User: The target is a glutaredoxin domain-containing protein from Smittium, possibly just one domain of it: MPIRQLIKSLIDKNKVFVFSKSYCPYSDRAKNTLSSLNIPFKSLELDTEQNGPEIQETLYQMTNQRTVPNIFINRQHIGGNDSLNDLVLQDKLKNML

The starting design is this minibinder: HRELFPIEAKASALGGAELLEALFKEQLSDEYRVAPVRAEDEGNYFVFTVEASARAEFFRLRFRRKDGSLLELDEAAPHNQ

Predicted starting complex, target first:
Amino acid sequence: MPIRQLIKSLIDKNKVFVFSKSYCPYSDRAKNTLSSLNIPFKSLELDTEQNGPEIQETLYQMTNQRTVPNIFINRQHIGGNDSLNDLVLQDKLKNML
Amino acid sequence: HRELFPIEAKASALGGAELLEALFKEQLSDEYRVAPVRAEDEGNYFVFTVEASARAEFFRLRFRRKDGSLLELDEAAPHNQ
């Protein structure tokens, strides 16, 4: 399956989707933020995926972001942990759900 | 011009693996280069401070696991989102 189609499928099937790495503390912090707000999400751990490097590079080409967490809400690219926290502080996150 | 790049990793994910080396690569380079690195134990996670080119965009940390296998962590530079 083409990697771009896989990414779009994950984003389309899940209102909140987090591309992560299992060793990354920032990815954990983003997931904890979502959980604390009772927001359902799914994630993919790129470091455990055989095609993880290709997914990460394709995400970069789609979004200009190479880092994890790489977060999508309602098909929109949100960014990383800092971007998520900004939406929470601005009380704008509910408008995207 | 050289900068310091902190890379954090959960202690539980490292499982006591020993850091062997850190490397970096600039976006247009074909090859990783070895870089000075210092590890700081913060308890639940480690901070690996890598000294690299200000234009570094990719980092690799290599570890030896207790069973002798290699562990590599690949990171994008924290400042490039």

How does it sit?

Model: Structures and outcomes here are computed, so every effect on binding is a presumably sensible guess and not a measurement.

The binder gathers around target Y23, which touches binder K10, A13, L73, D74 and E75. At the start of the adjoining target helix, binder E8 lies against P25 and Y26, and binder Y45 against P25. In another loop, target R66 forms a salt bridge with binder E57 and touches binder A76.

User: What does K10→Y do in the binder's first strand?

Model: It is expected to hurt, and the variant has no reliable pose. The lysine lies along target Y23, C24 and P25, hydrogen-bonds to the backbones of S22 and Y23, and forms a salt bridge with D28. Tyrosine lacks its charge and flexibility, which probably explains the loss.

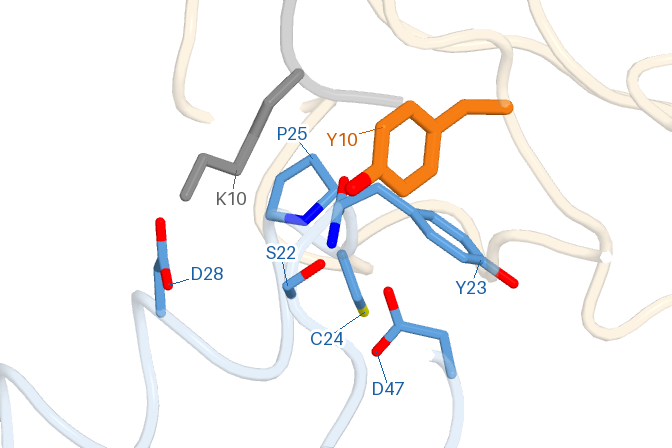
K10→Y laid onto the earlier pose near target S22, Y23, C24, P25, D28 and D47, with the old side chain gray, the new one orange and target residues blue. Here and below, any dashes link polar atoms that lie close in one sampled model; the description keeps to bonds found in a majority of the models.

User: And A13→F, in the loop that follows?

Model: This variant is predicted to bind more weakly, with its placement uncertain. The alanine rests against target Y23, where there may be too little room for a ring.

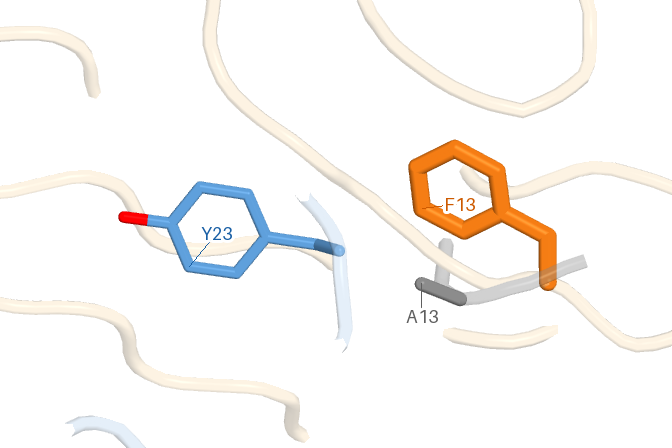
A13→F laid onto the earlier pose beside target Y23.

User: What about A9→D + A13→L?

Model: Together they are expected to hurt, and the model cannot place the binder with confidence. Binder A9, in the first strand, only grazes target Y23 and P25. A charge beside those rings could be unfavorable, as could more bulk at binder position 13, but the effects cannot be separated.

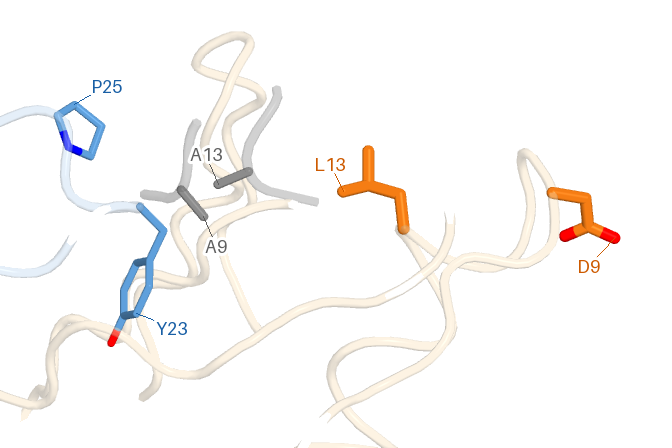
A9→D + A13→L laid onto the earlier pose near target Y23 and P25.

User: How does R38→E fare?

Model: Predicted binding is essentially unchanged, so the starting design remains the reference. Neither side chain at this third-strand position keeps contact with the target, which is presumably why reversing the charge matters so little.

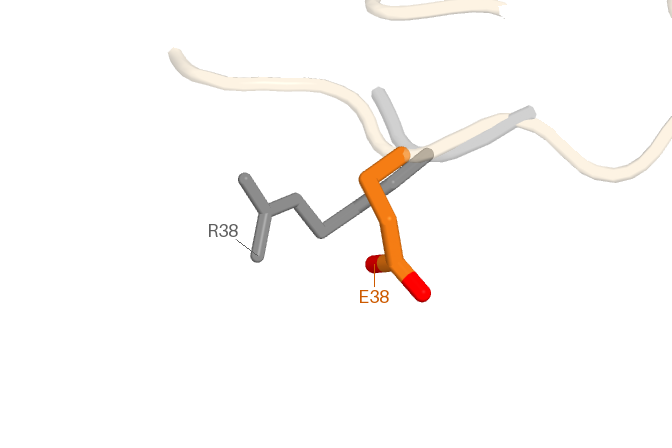
R38→E, with no target residue close enough to draw.

User: What happens with A9→L?

Model: The variant is predicted to bind much more tightly and becomes the reference. Leucine packs against target Y23, which alanine scarcely reached. Covering that ring with a hydrophobic side chain seems to outweigh the loss of binder E75's hydrogen bond to it.

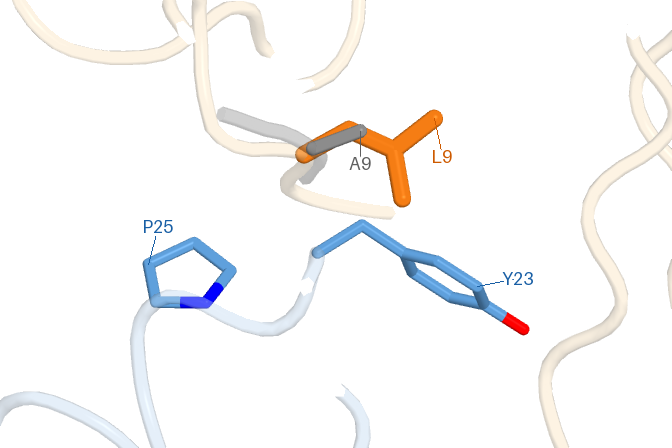
A9→L beside target Y23 and P25.

User: And next door, E8→W?

Model: That is expected to hurt badly. In the reference, the glutamate lies against target P25 and Y26, hydrogen-bonds to Y26 and forms a salt bridge with R29. Tryptophan keeps only the packing against Y26. Contacts gained by binder Y45, E75 and Q81 apparently cannot compensate.

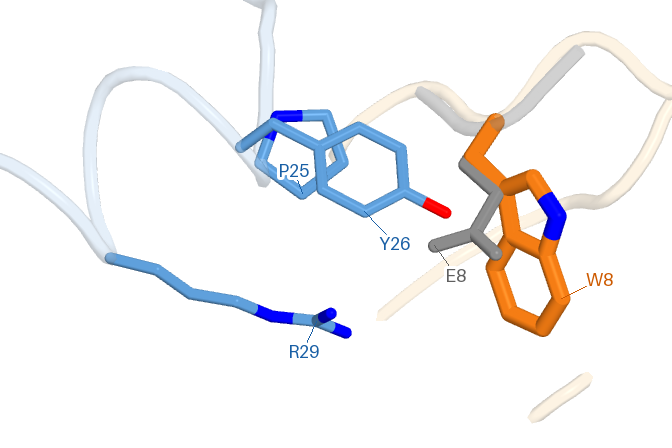
E8→W near target P25, Y26 and R29.

User: What about L73→R, in the sixth strand?

Model: Much weaker binding is predicted, with no dependable pose. The leucine is part of the nonpolar cover on target Y23, and a long, charged side chain probably fits that role poorly.

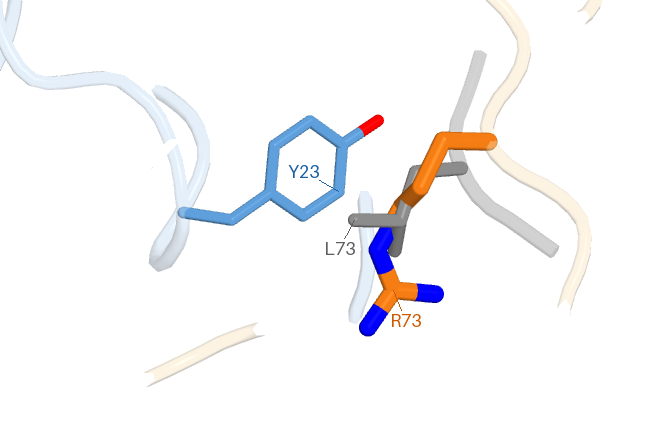
L73→R beside target Y23.

User: How does E8→I compare with the reference?

Model: It is predicted to bind far more weakly. Isoleucine still touches target P25 and Y26, and binder E75 regains its hydrogen bond to target Y23. As with tryptophan, though, the hydrogen bond to target Y26 and salt bridge to R29 disappear, suggesting that this position needs glutamate's polar end.

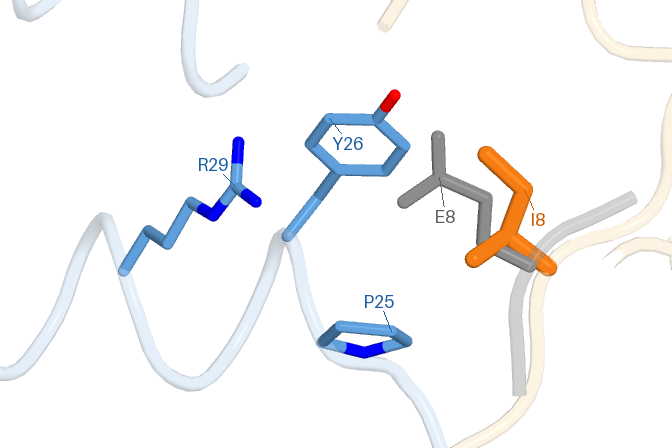
E8→I near target P25, Y26 and R29.

User: What does Q27→S do?

Model: It is expected to help, and it joins L9 in the reference. The glutamine, in a binder loop, only brushes target Y60 and R66. Serine makes no lasting contact, but neighboring binder L28 now packs against target E57. The shorter side chain may let the loop settle closer.

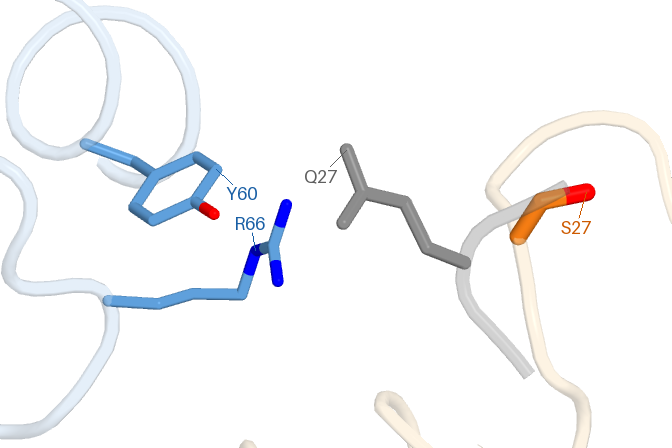
Q27→S near target Y60 and R66.

User: And L28→R?

Model: Weaker binding is predicted. Arginine keeps the packing against target E57 and adds a salt bridge to it, while binder E75 and Q81 also gain contacts. These additions do not explain the outcome; a new salt bridge is no guarantee of a gain.

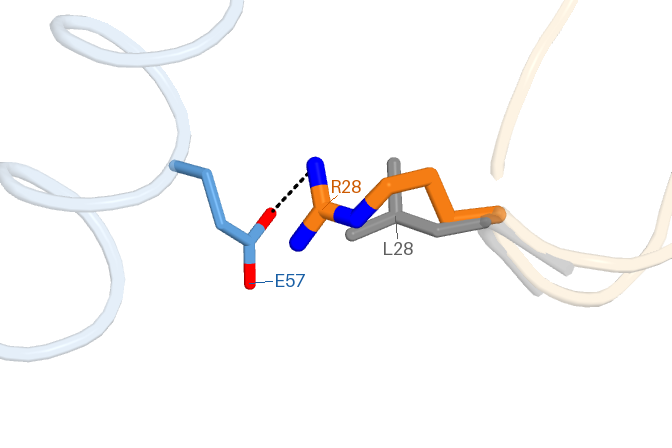
L28→R beside target E57.

User: What about A76→Y, in the sixth strand?

Model: This change is expected to hurt a great deal. The alanine sits against target R66 and T67. Tyrosine keeps R66, trades T67 for Q56 and hydrogen-bonds to target E57. Although binder E75 regains its hydrogen bond, binder L28 and F58 lose target E57, and F58 also loses target R66. The ring probably pushes these surfaces apart.

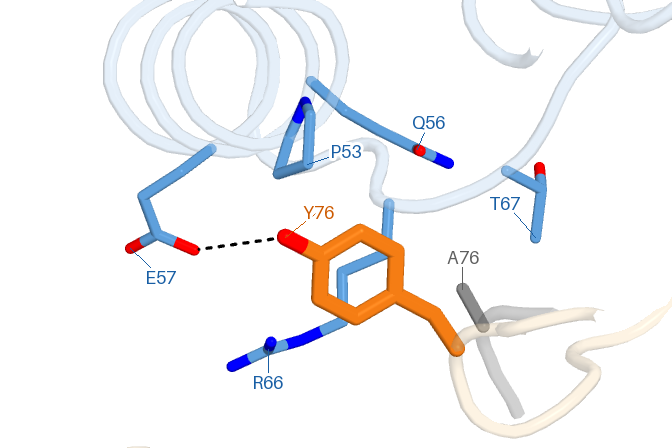
A76→Y among target P53, Q56, E57, R66 and T67.

User: And A76→I?

Model: The variant is predicted to bind much more weakly, and its pose is uncertain. Even a branched aliphatic side chain may be too large for the space by target R66 and T67.

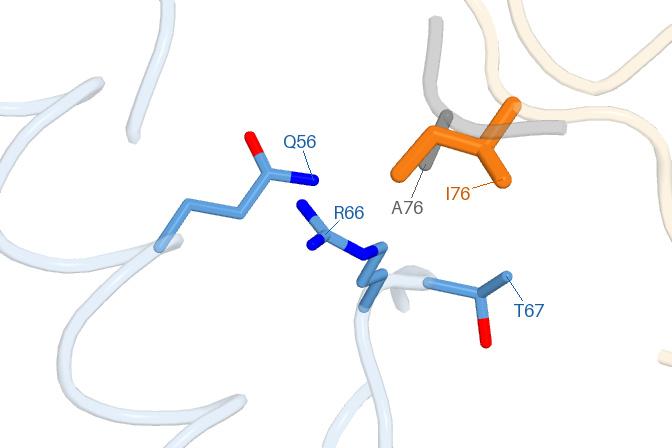
A76→I near target Q56, R66 and T67.

User: How does A13→H + L28→D fare?

Model: The pair is expected to hurt severely. Histidine still touches target Y23, but the aspartate and binder F58 both lose contact with target E57, while binder E75 and Q81 gain contacts elsewhere. Repulsion between the two acids is plausible, as is crowding by the histidine, and neither change can be blamed alone.

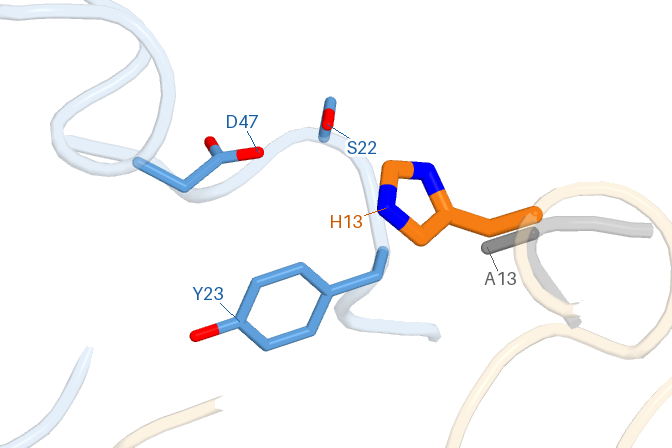
A13→H near target S22, Y23 and D47.

User: What about E40→R + E75→V?

Model: Tighter binding is predicted, and both changes enter the reference. Binder position 40, in the third strand, has no stable target contact either way. In the sixth strand, valine only skims target Y23, where glutamate packed. Meanwhile binder Q81 comes to lie against target Y26 and forms a backbone hydrogen bond with target D82. That may contribute, though Q81 also gains contacts in variants that fare worse, and neither change can be credited separately.

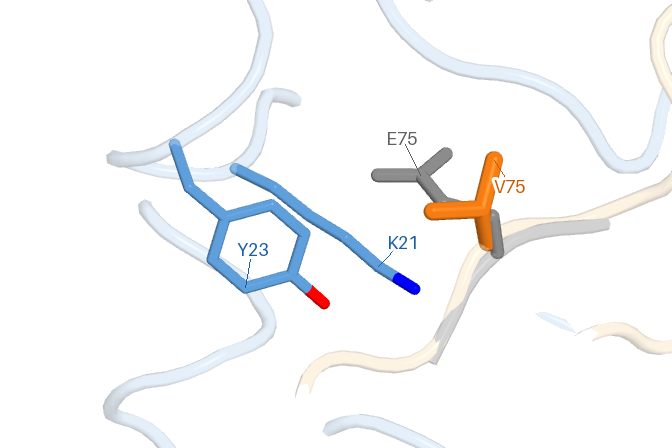
E75→V near target K21 and Y23.

User: And L28→M + A76→L?

Model: This variant is predicted to bind far more weakly. Methionine still touches target E57, and leucine target R66 and T67. However, binder E8 loses its hydrogen bond to target Y26, binder E57 its salt bridge to target R66, and binder F58 its packing against target E57. Bulk at binder position 76 would fit the earlier variants, although methionine may share the blame.

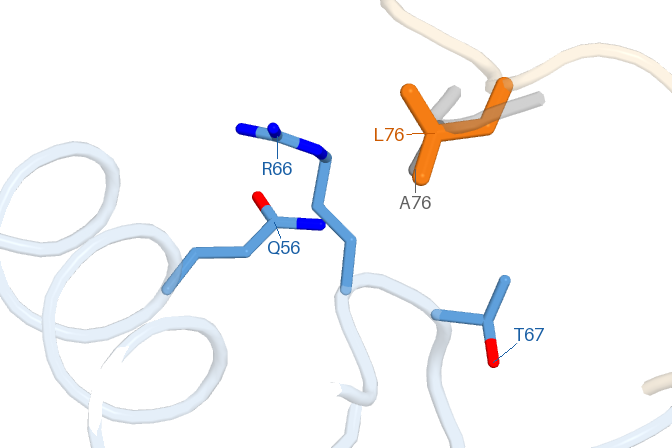
A76→L near target Q56, R66 and T67.

User: What does F58→I do, in the fifth strand?

Model: It is expected to hurt, so the reference stands. Phenylalanine lies against target E57 and R66, which isoleucine hardly reaches. A broad, flat ring probably covers those long side chains better.

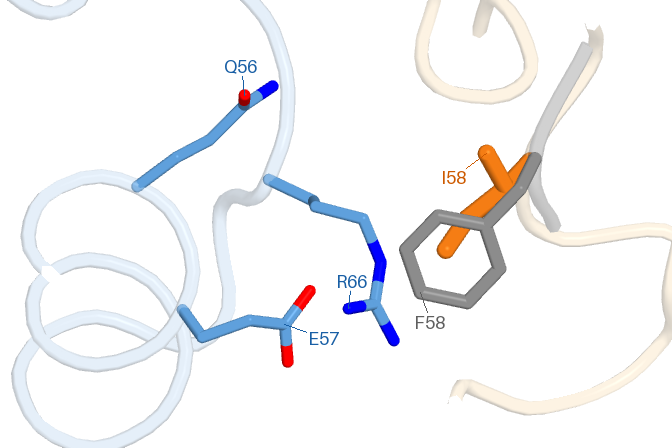
F58→I near target Q56, E57 and R66.

User: Which design is best overall?

Model: The one carrying A9→L + Q27→S + E40→R + E75→V, which has a confidently modelled interface and is predicted to bind much more tightly than the start: HRELFPIELKASALGGAELLEALFKESLSDEYRVAPVRARDEGNYFVFTVEASARAEFFRLRFRRKDGSLLELDVAAPHNQ

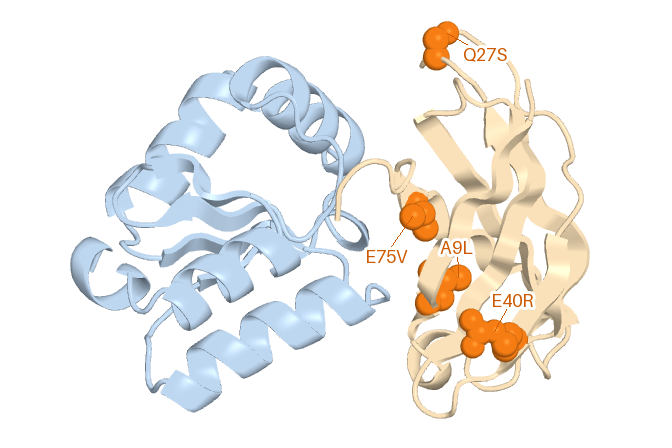
The final complex, with the target pale blue, the binder pale orange and side chains that differ from the start as orange spheres.

User: What does this target want from a binder?

Model: The predictions favor a snug, nonpolar cover for target Y23, made of leucines at binder positions 9 and 73 and alanine at 13, with binder D74 adding backbone hydrogen bonding. Along the adjoining target helix, they favor binder K10 paired with target D28, and binder E8 reaching target Y26 and R29.

Around target E57 and R66, the preferred binder has aromatic F58, nonpolar L28, small S27 and alanine at 76, and retains its own E57 opposite target R66.

The predictions argue against enlarging binder A13 or A76, replacing E8 or K10 with uncharged bulk, shrinking F58, and putting a charge at binder position 73 or 28.